Designing an antibody against the endoribonuclease YbeY

How can an antibody grip a surface made largely of charged and polar groups, which water already satisfies well? This site on YbeY, an endoribonuclease from an Actinomycetes bacterium, combined an acidic loop, several histidines, exposed backbone and a few hydrophobic side chains. Whatever displaced the water had to offer suitable partners in return. All structures here were predicted, and every verdict on binding came from scoring their interfaces, not from measurement.

Target sequence: MTVELVNRSGALIPENEIVSLIDFGIGYMELNPECEISMSFVDVQEMEELHIKWMQEDGPTDVLSFPMDMPEKKGDVVTLGDIVISPAVAAKQALDAGHSTEHEMYILVTHGLLHILGYDHADKDEEKIMFALQEKIVEEWKNK

Starting antibody variable domains: VH: EVQLQESGTELVKPGASVKISCKASGYVSKTDIFHWVKQRPEQGLEWIGYIYLLDGDTKYNEKFKVKATLTADQSSSTAYMQLNSLTSEDSAVYFCKRVQNGGGDRAYWGQGTTLTVSS VL: DIELTQSPSSLSASLGGKVTITCKASQDIKKYLGWYQHKPGKGPRLLIHYADHLQPGIPSRFRGSGSGRDYSFSISNLEGGDIATYYCLQLRNGRTFGGGTKLEIK

Here is the predicted structure of the unmutated complex.
């Protein structure tokens, strides 16, 4: 178990499920199960400050990802990075999308993991690859 | 490849209104933010405001709060800026900037829309 | 409501030289300041964020420093491609650009 989770948001979050999802995602991506990830859940004010500091953009966002190390060889144990999530933004997105806030957080957690691993959605090819992986990871995790 | 396409150059008369568009290509997240910036050669750059695509939430520079109205159409991934009561002081190049939120934010600039207000 | 006073408004320098641009805020902006390069016909390009953090892909000959109200930006080993107008931008409260510095290389 290599997920460090800190909740500073003041909201209730499904911590056990989130840890389980990240562990599943690490295995799904064929990484060493001892690779480390840090997760922080923050309020709107803290997210806004981080967004300005690191991206030079106003307003809170849903997720920020901070990549650190990538495995150079299969089986390497590394610290992959940090994922920061705003449960308040997730709740707004979940309402608009017509699903639960918990489901939106599962989507955002997986999205953050894939960004840390170098996936992106800047063009149509990258978009197909990243969202296909995201959908598969969440669905397979739910059905395990 | 073009990631952000603004509407074309506009020539308008004083007192009129104009609506400039900024269309995003590729994946567009509900949390994407669109900024607008005014550029005049003698005056430099001025930030006008931003809009969230998801809920239309906006923030304006107080200088532009009456002059500009920002809107967005989520279904077409397009941000709009309407400029009212045009004067020669509104003649400028207007840039939109898209911030693609989520994970590793990316920023894209439009090509600029030249607005000329002539008598 | 935060004003930025950027100096100088124009610079002329030689290839291989060094220039320094300053930006003074009307109040403490806690390093929420970026430096932009703007060339005609293109959107502004962010070079430095949070006063002194170099953007990915930007050469280390670009540097920023400062805190509180006083910030500076320098370019060393000047190249022809550095001909542009440079702006500081604060994000502590709203967004304010400095007046810009037009760099020419002779």
């Amino acid at each position: 178990m290599t997920v460090e989770l800190v909740n500073r948001s003041g909201a209730l979050i499904p911590e056990n499920e989130i840890v389980s999802l990240i562990d599943f995602g690490i295995g799904y991506m064929e990484l060493n199960p001892e690779c480390e990830i840090s997760m922080s859940f923050v309020d709107v004010q803290e997210m806004e400050e981080l967004h300005i500091k690191w991206m030079q953009e106003d307003g809170p966002t849903d997720v920020l990802s901070f990549p650190m190390d990538m495995p150079e060889k299969k089986g390497d144990v590394v610290t992959l990075g940090d994922i920061v999530i705003s449960p308040a933004v997730a709740a707004k997105q979940a309402l608009d999308a017509g699903h639960s806030t918990e489901h939106e957080m599962y989507i955002l957690v997986t999205h953050g993991l894939l960004h840390i691993l170098g996936y992106d959605h800047a063009d149509k090819d990258e978009e197909k690859i990243m969202f296909a992986l995201q959908e598969k990871i969440v669905e397979e995790w739910k059905n395990k | 490849e073009v990631q952000l396409q603004e509407s074309g150059t506009e020539l308008v008369k004083p007192g009129a209104s104009v609506k400039i568009s900024c269309k995003a290509s590729g994946y567009v997240s509900k949390t994407d933010i669109f900024h607008w910036v005014k550029q005049r050669p003698e005056q430099g750059l001025e930030w006008i405001g931003y809009i969230y695509l998801l809920d239309g939430d906006t923030k304006y520079n107080e200088k532009f709060k009456v002059k500009a109205t920002l809107t967005a159409d989520q279904s077409s991934s397009t941000a709009y800026m309407q400029l009212n009561s045009l004067t020669s002081e509104d003649s400028a190049v207007y840039f939109c900037k898209r911030v693609q939120n989520g994970g590793g934010d990316r920023a894209y600039w439009g090509q600029g829309t030249t607005l000329t207000v002539s008598s | 409501d935060i004003e930025l006073t950027q100096s100088p408004s124009s610079l002329s320098a030689s290839l291989g030289g060094k220039v320094t641009i300053t930006c003074k805020a009307s109040q403490d902006i806690k390093k929420y300041l970026g430096w932009y390069q703007h060339k005609p016909g293109k959107g502004p390009r962010l070079l430095i964020h949070y006063a002194d953090h170099l953007q990915p892909g930007i050469p280390s000959r670009f540097r920023g420093s400062g805190s509180g109200r006083d910030y500076s930006f320098s370019i060393s080993n000047l190249e022809g491609g550095d001909i542009a107008t440079y702006y500081c931008l604060q994000l502590r409260n709203g967004r304010t650009f400095g007046g810009g510095t037009k760099l020419e290389i002779k």

Numbering runs sequentially along each chain rather than by an antibody scheme. Antibody residues are marked heavy or light, and unmarked residues belong to the target. Each design was built on the best design so far and compared with it.

The first design put leucine in place of heavy Tyr52, which hydrogen-bonded to the backbone of the target's Pro60. It ranked far worse, and no reliable binding pose emerged. Leucine has neither the hydroxyl nor the flat ring, and either loss could have mattered.

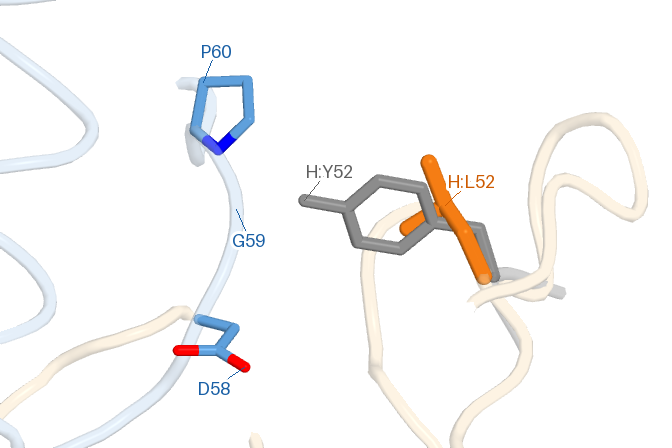
Leucine (orange) in place of heavy Tyr52 (gray), overlaid on the earlier pose beside target Asp58, Gly59 and Pro60 (blue). Each close-up shows one of several predicted models, with close polar atoms joined by dashes; the text counts only contacts that most of the models share.

Next came aspartate in place of heavy Gln100, which lay against His121 and hydrogen-bonded to its side chain and backbone. This was predicted to impair binding severely, leaving the complex uncertain. The shorter side chain may have held its charge in an awkward place.

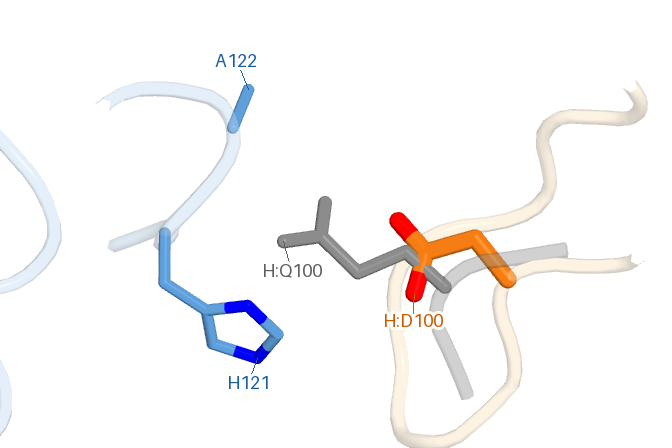
Aspartate in place of heavy Gln100, with target His121 and Ala122.

Isoleucine in place of heavy Thr31, which touched Asp62, was paired with threonine in place of light Leu91, which touched Gln56. The pair was far inferior by the score. With no dependable pose, a lost polar group at one position could not be told apart from lost bulk at the other.

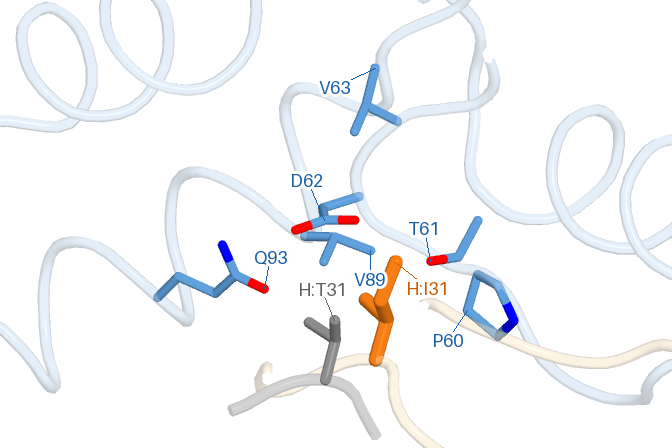
Isoleucine in place of heavy Thr31, overlaid on the earlier pose near target Thr61, Asp62 and Gln93.

The fourth design had asparagine in place of heavy Tyr50, serine in place of heavy Asn101 and phenylalanine in place of light Tyr50. The old residues had respectively rested on Asp58, bonded to His51 while touching Thr61, and leaned on Lys53. It ranked better and became the best design so far. Heavy Asn50 hydrogen-bonded to Asp58 and heavy Ser101 to Thr61, while light Phe50 stayed against Lys53. Small polar groups plausibly suited the acidic loop, even though salt bridges to Glu57 and Lys92 were lost, but no single substitution could be credited.

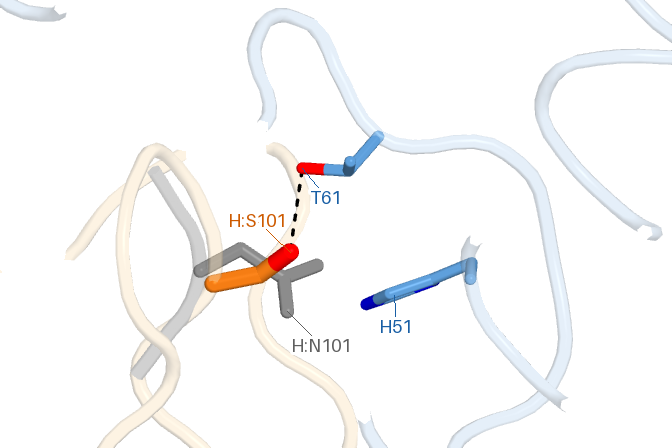
Serine in place of heavy Asn101, with target His51 and Thr61.

Histidine in place of heavy Lys30 was then combined with lysine in place of heavy Thr31 and tryptophan in place of heavy Tyr52. The originals formed a salt bridge to Asp96, a hydrogen bond to Thr61 and a hydrogen bond to the Pro60 backbone. A weaker binder was expected. Heavy His30 only grazed Gln93, and heavy Trp52 touched Pro60 without bonding to it. A new salt bridge from heavy Lys31 to Asp62 apparently did not repay the losses.

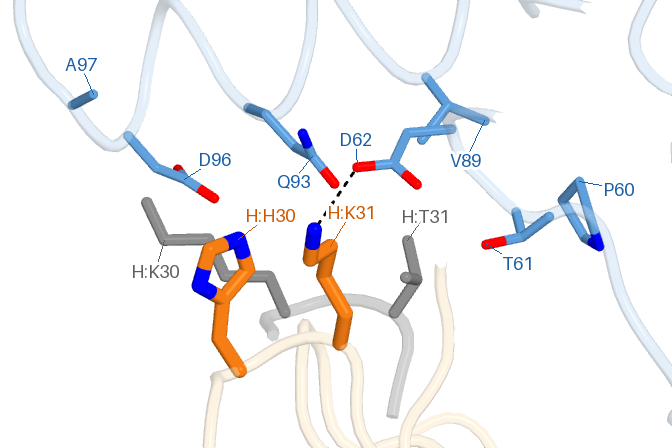
Lysine in place of heavy Thr31 and histidine in place of heavy Lys30, near target Asp62, Gln93 and Asp96.

Another design carried tyrosine in place of heavy Ile33, asparagine in place of heavy Leu54 and lysine in place of heavy Gly103. The isoleucine had touched Glu57 and the leucine Lys92, while the glycine's backbone bonded to that of Val63 and Ser65. It ranked far worse and gave no trustworthy pose. Crowding was one possibility, since backbone pairing leaves little room for a long side chain.

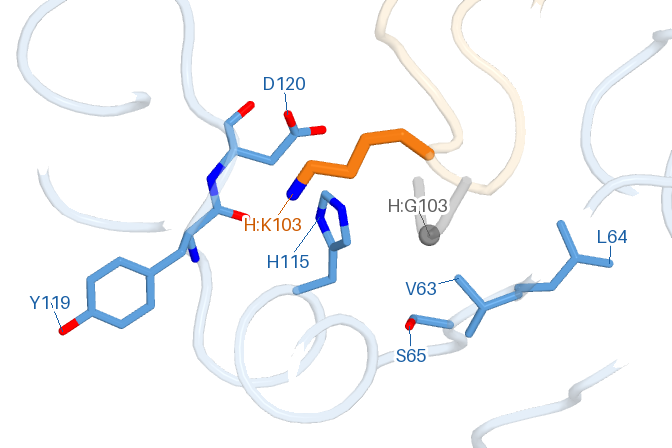
Lysine in place of heavy Gly103, overlaid on the earlier pose near target Val63, Ser65 and His115.

Lysine in place of the backbone-paired heavy Gly103 was also tried with tyrosine in place of light Phe50, the neighbour of Lys53. A much weaker binder was expected, again without a settled pose. Tyrosine had occupied that light position at the start, so suspicion fell on the lysine.

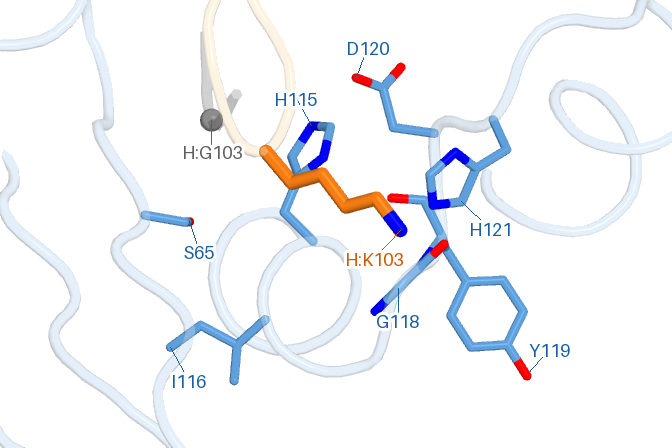
Lysine in place of heavy Gly103, overlaid on the earlier pose near target Ser65, His115 and Asp120.

The eighth design joined lysine in place of heavy Gly103 with asparagine in place of heavy Leu54, altering the residues beside the Val63 strand and Lys92. By the score it was far inferior, and its placement was unreliable. The lysine was the common thread in these three designs, although it was never tested alone.

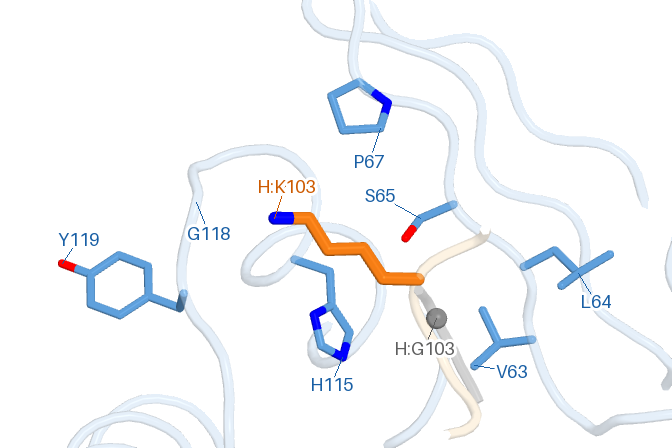
Lysine in place of heavy Gly103, with target Val63, Ser65 and His115.

Tryptophan in place of heavy Asp55, methionine in place of heavy Asp105 and glutamine in place of light His49 came together. Heavy Asp55 had only skimmed Lys92, heavy Asp105 had bonded to His51 and touched Met55, and light His49 had met Gln56. The combination was predicted to impair binding greatly. No convincing complex remained to show why.

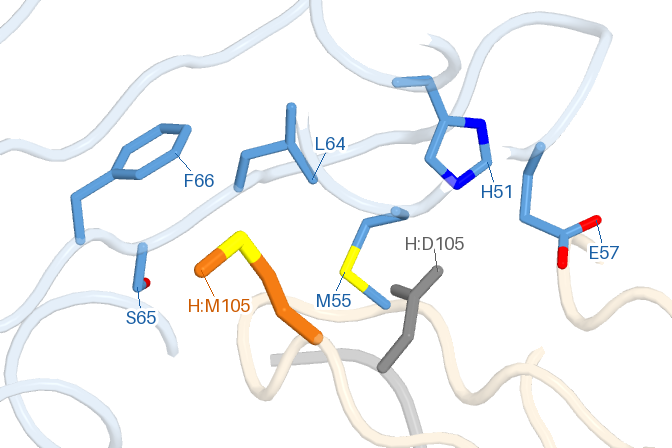
Methionine in place of heavy Asp105, near target His51 and Met55.

The next design had alanine in place of heavy Tyr27, which lay on Glu127 and Phe131, and alanine in place of heavy Val99, which touched Glu57. It also had tyrosine in place of heavy Asp105, the partner of His51 and Met55. It ranked worse. Heavy Ala99 still reached Glu57, but heavy Ala27 scarcely met Glu127, and heavy Tyr105 kept only the Met55 contact. Losing the aromatic cover over Phe131, or the hydrogen bonds to His51 and Thr61, may have been responsible.

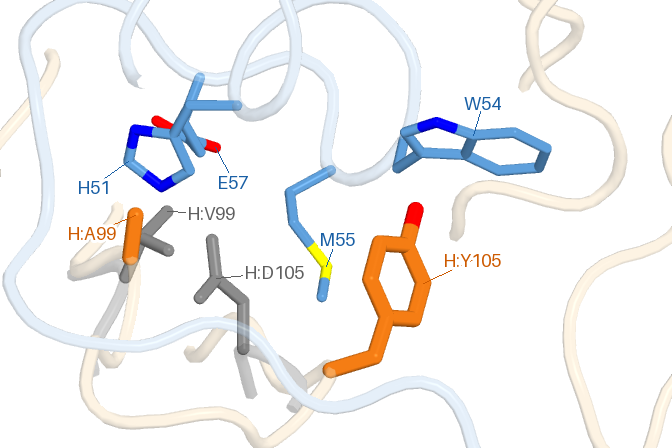
Tyrosine in place of heavy Asp105 and alanine in place of heavy Val99, near target His51, Met55 and Glu57.

Tyrosine in place of heavy Ile33, which rested against Glu57, was then tested alone. It was predicted to improve binding and was carried forward. The tyrosine spread across His51, Glu57 and Gly59 and hydrogen-bonded to the Pro60 backbone, suggesting that a polar tip with enough reach suited this loop. Its earlier poor showing had probably come from its companions.

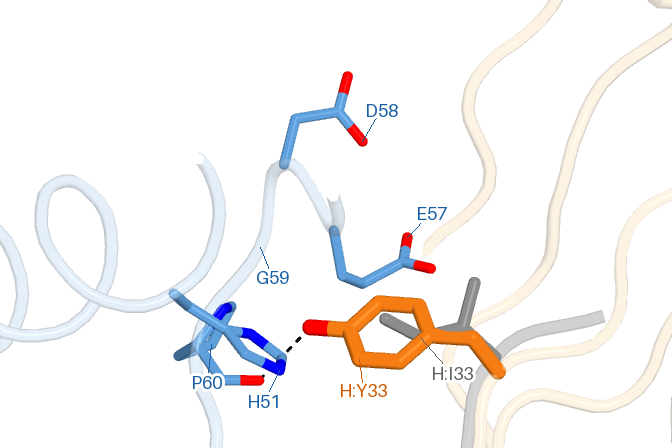
Tyrosine in place of heavy Ile33, with target His51, Glu57, Gly59 and Pro60.

Arginine in place of heavy His35 altered a residue that by now hydrogen-bonded to Glu57. The design ranked far worse, with no credible pose. The charges were complementary, but arginine was perhaps too long for a position at the base of the antibody's loops.

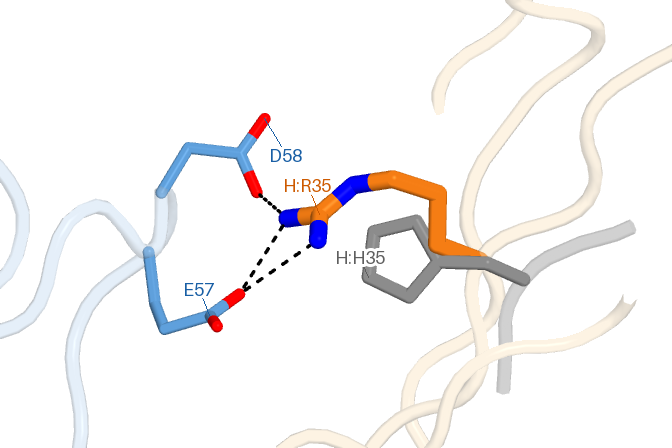
Arginine in place of heavy His35, near target Glu57 and Asp58.

Glycine in place of heavy Ser29 changed a residue with no lasting target contact. This design was superior by the score and was kept. The glycine made no steady contact either, so the contacts did not explain the gain.

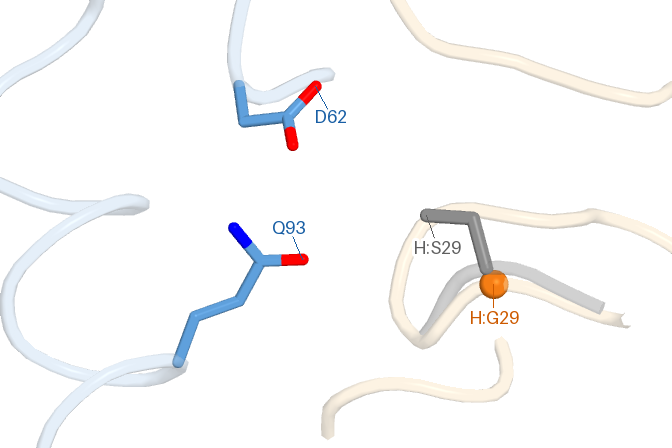
Glycine in place of heavy Ser29, with target Asp62 and Gln93.

Tyrosine in place of light Phe50, beside Lys53, was next paired with asparagine in place of light Arg95, which bonded to the Gln56 backbone and formed salt bridges with Glu57 and Asp58. The result was expected to be a stronger binder and became the best design so far. Light Tyr50 kept the Lys53 contact, while light Asn95 had no steady partner. Heavy Val99 now met Glu57 and light His49 met Trp54. The gain had no clear cause, but those salt bridges appeared dispensable.

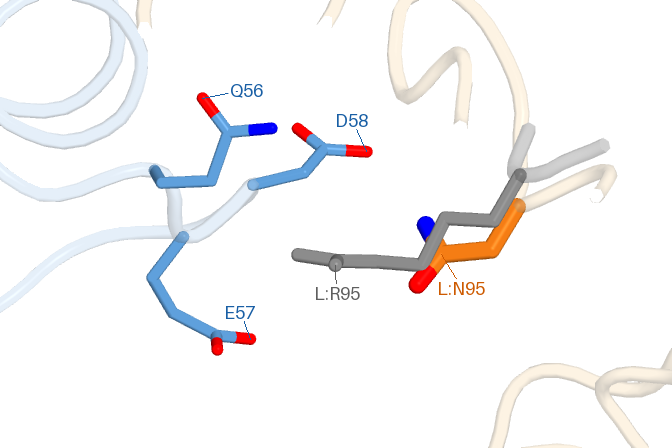
Asparagine in place of light Arg95, near target Gln56, Glu57 and Asp58.

Threonine in place of heavy Gly103 added a side chain where the backbone paired with Val63 and Ser65. On its own, it was predicted to impair binding sharply. The pairing survived and the threonine pressed against Ser65 and His115, but heavy Gly102 lost its backbone hydrogen bond to His115. As with lysine, the likely trouble was lack of room.

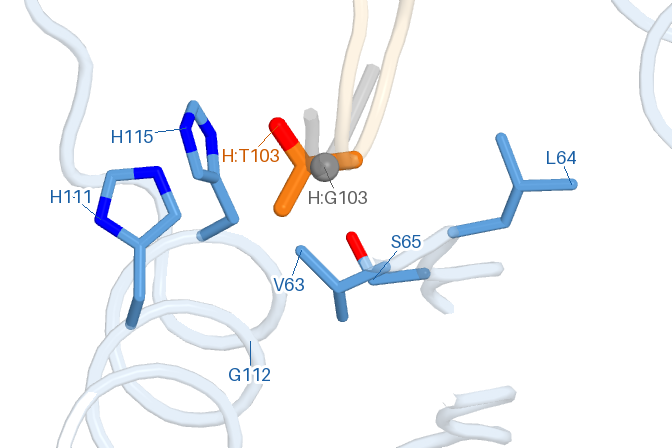
Threonine in place of heavy Gly103, with target Val63, Ser65 and His115.

Arginine in place of heavy Tyr108, which bonded to the Ala122 backbone, accompanied arginine in place of light His53, which lay on Trp54. This design was far inferior by the score. Heavy Arg108 hardly reached Ala122, and light Arg53 kept the Trp54 contact but brought its positive charge close to Lys53. Repulsion and the lost hydrogen bond could both have contributed.

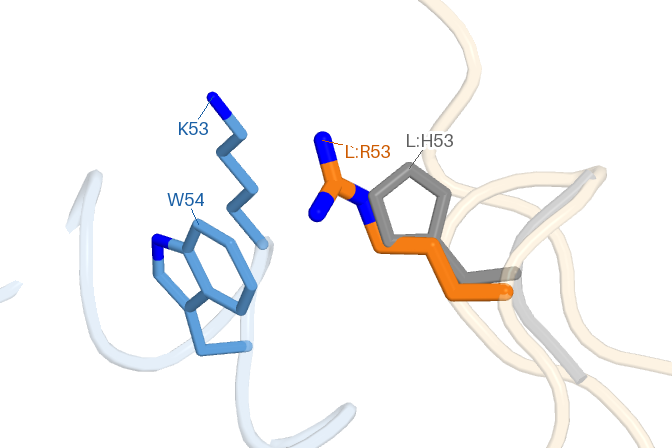
Arginine in place of light His53, beside target Lys53 and Trp54.

Glutamine in place of heavy Tyr33 was combined with glutamate in place of heavy Gln100. The tyrosine had covered Glu57 and Gly59 and bonded to the Pro60 backbone, and the old glutamine had bonded to His121. The design ranked better and was kept. Heavy Gln33 hydrogen-bonded to the Asp58 backbone, heavy Tyr52 bonded to the Pro60 backbone, and heavy Thr31 shifted toward Val89 and Gln93. Heavy Glu100 only brushed His121, so neither negative charge nor lost His121 bonds alone seemed to explain the earlier aspartate result. Which substitution helped remained unresolved.

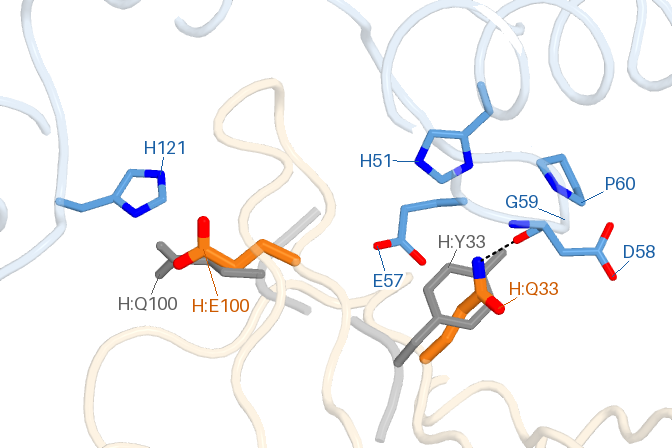
Glutamine in place of heavy Tyr33 and glutamate in place of heavy Gln100, near target Asp58, Pro60 and His121.

That design was the best overall, ranking far better than the start, with a confidently predicted interface. It carried heavy Gly29, Gln33, Asn50, Glu100 and Ser101 and light Asn95, while light position 50 had returned to tyrosine.

Final sequences: VH: EVQLQESGTELVKPGASVKISCKASGYVGKTDQFHWVKQRPEQGLEWIGNIYLLDGDTKYNEKFKVKATLTADQSSSTAYMQLNSLTSEDSAVYFCKRVESGGGDRAYWGQGTTLTVSS VL: DIELTQSPSSLSASLGGKVTITCKASQDIKKYLGWYQHKPGKGPRLLIHYADHLQPGIPSRFRGSGSGRDYSFSISNLEGGDIATYYCLQLRNGNTFGGGTKLEIK

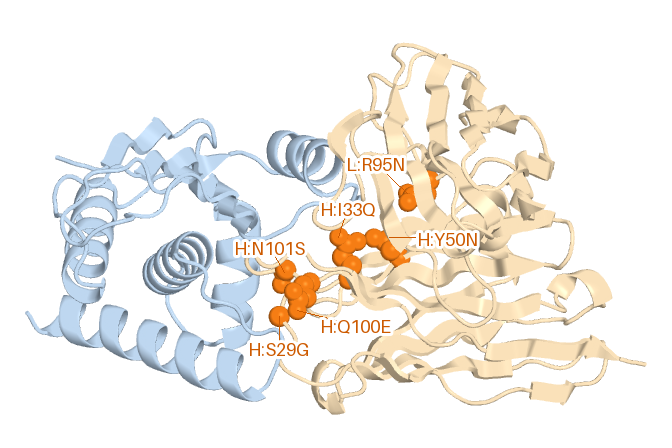
The final complex, with the target in pale blue, the antibody in pale orange and side chains that differ from the start as orange spheres.

The predictions favored a slim heavy loop at the centre of this site, with heavy Gly103 pairing with the Val63 backbone and heavy Gly102 bonding to Asp62, His111 and His115. Along the acidic loop they favored neutral hydrogen-bond donors aimed at the backbone, namely tyrosine at heavy 52 and glutamine or tyrosine at heavy 33. Around these, the best model set heavy Tyr27 against Phe131, light Tyr32 and Tyr50 against Lys53, and light Leu91 against Ile52, Gln56 and Glu57. Its salt bridges joined heavy Lys30 to Asp96, heavy Asp55 to Lys92, heavy Lys59 to Asp58, heavy Lys97 to Glu57 and heavy Arg106 to Asp120, although several came and went between designs.

The predictions argued most directly against added bulk at heavy 103, leucine at heavy 52, aspartate at heavy 100 and arginine at heavy 35. More tentatively, they discouraged positive charge near Lys53 and large hydrophobic replacements for heavy Asp105. Even on this acidic surface, fit and well-placed hydrogen bonds appeared to count for more than added positive charge.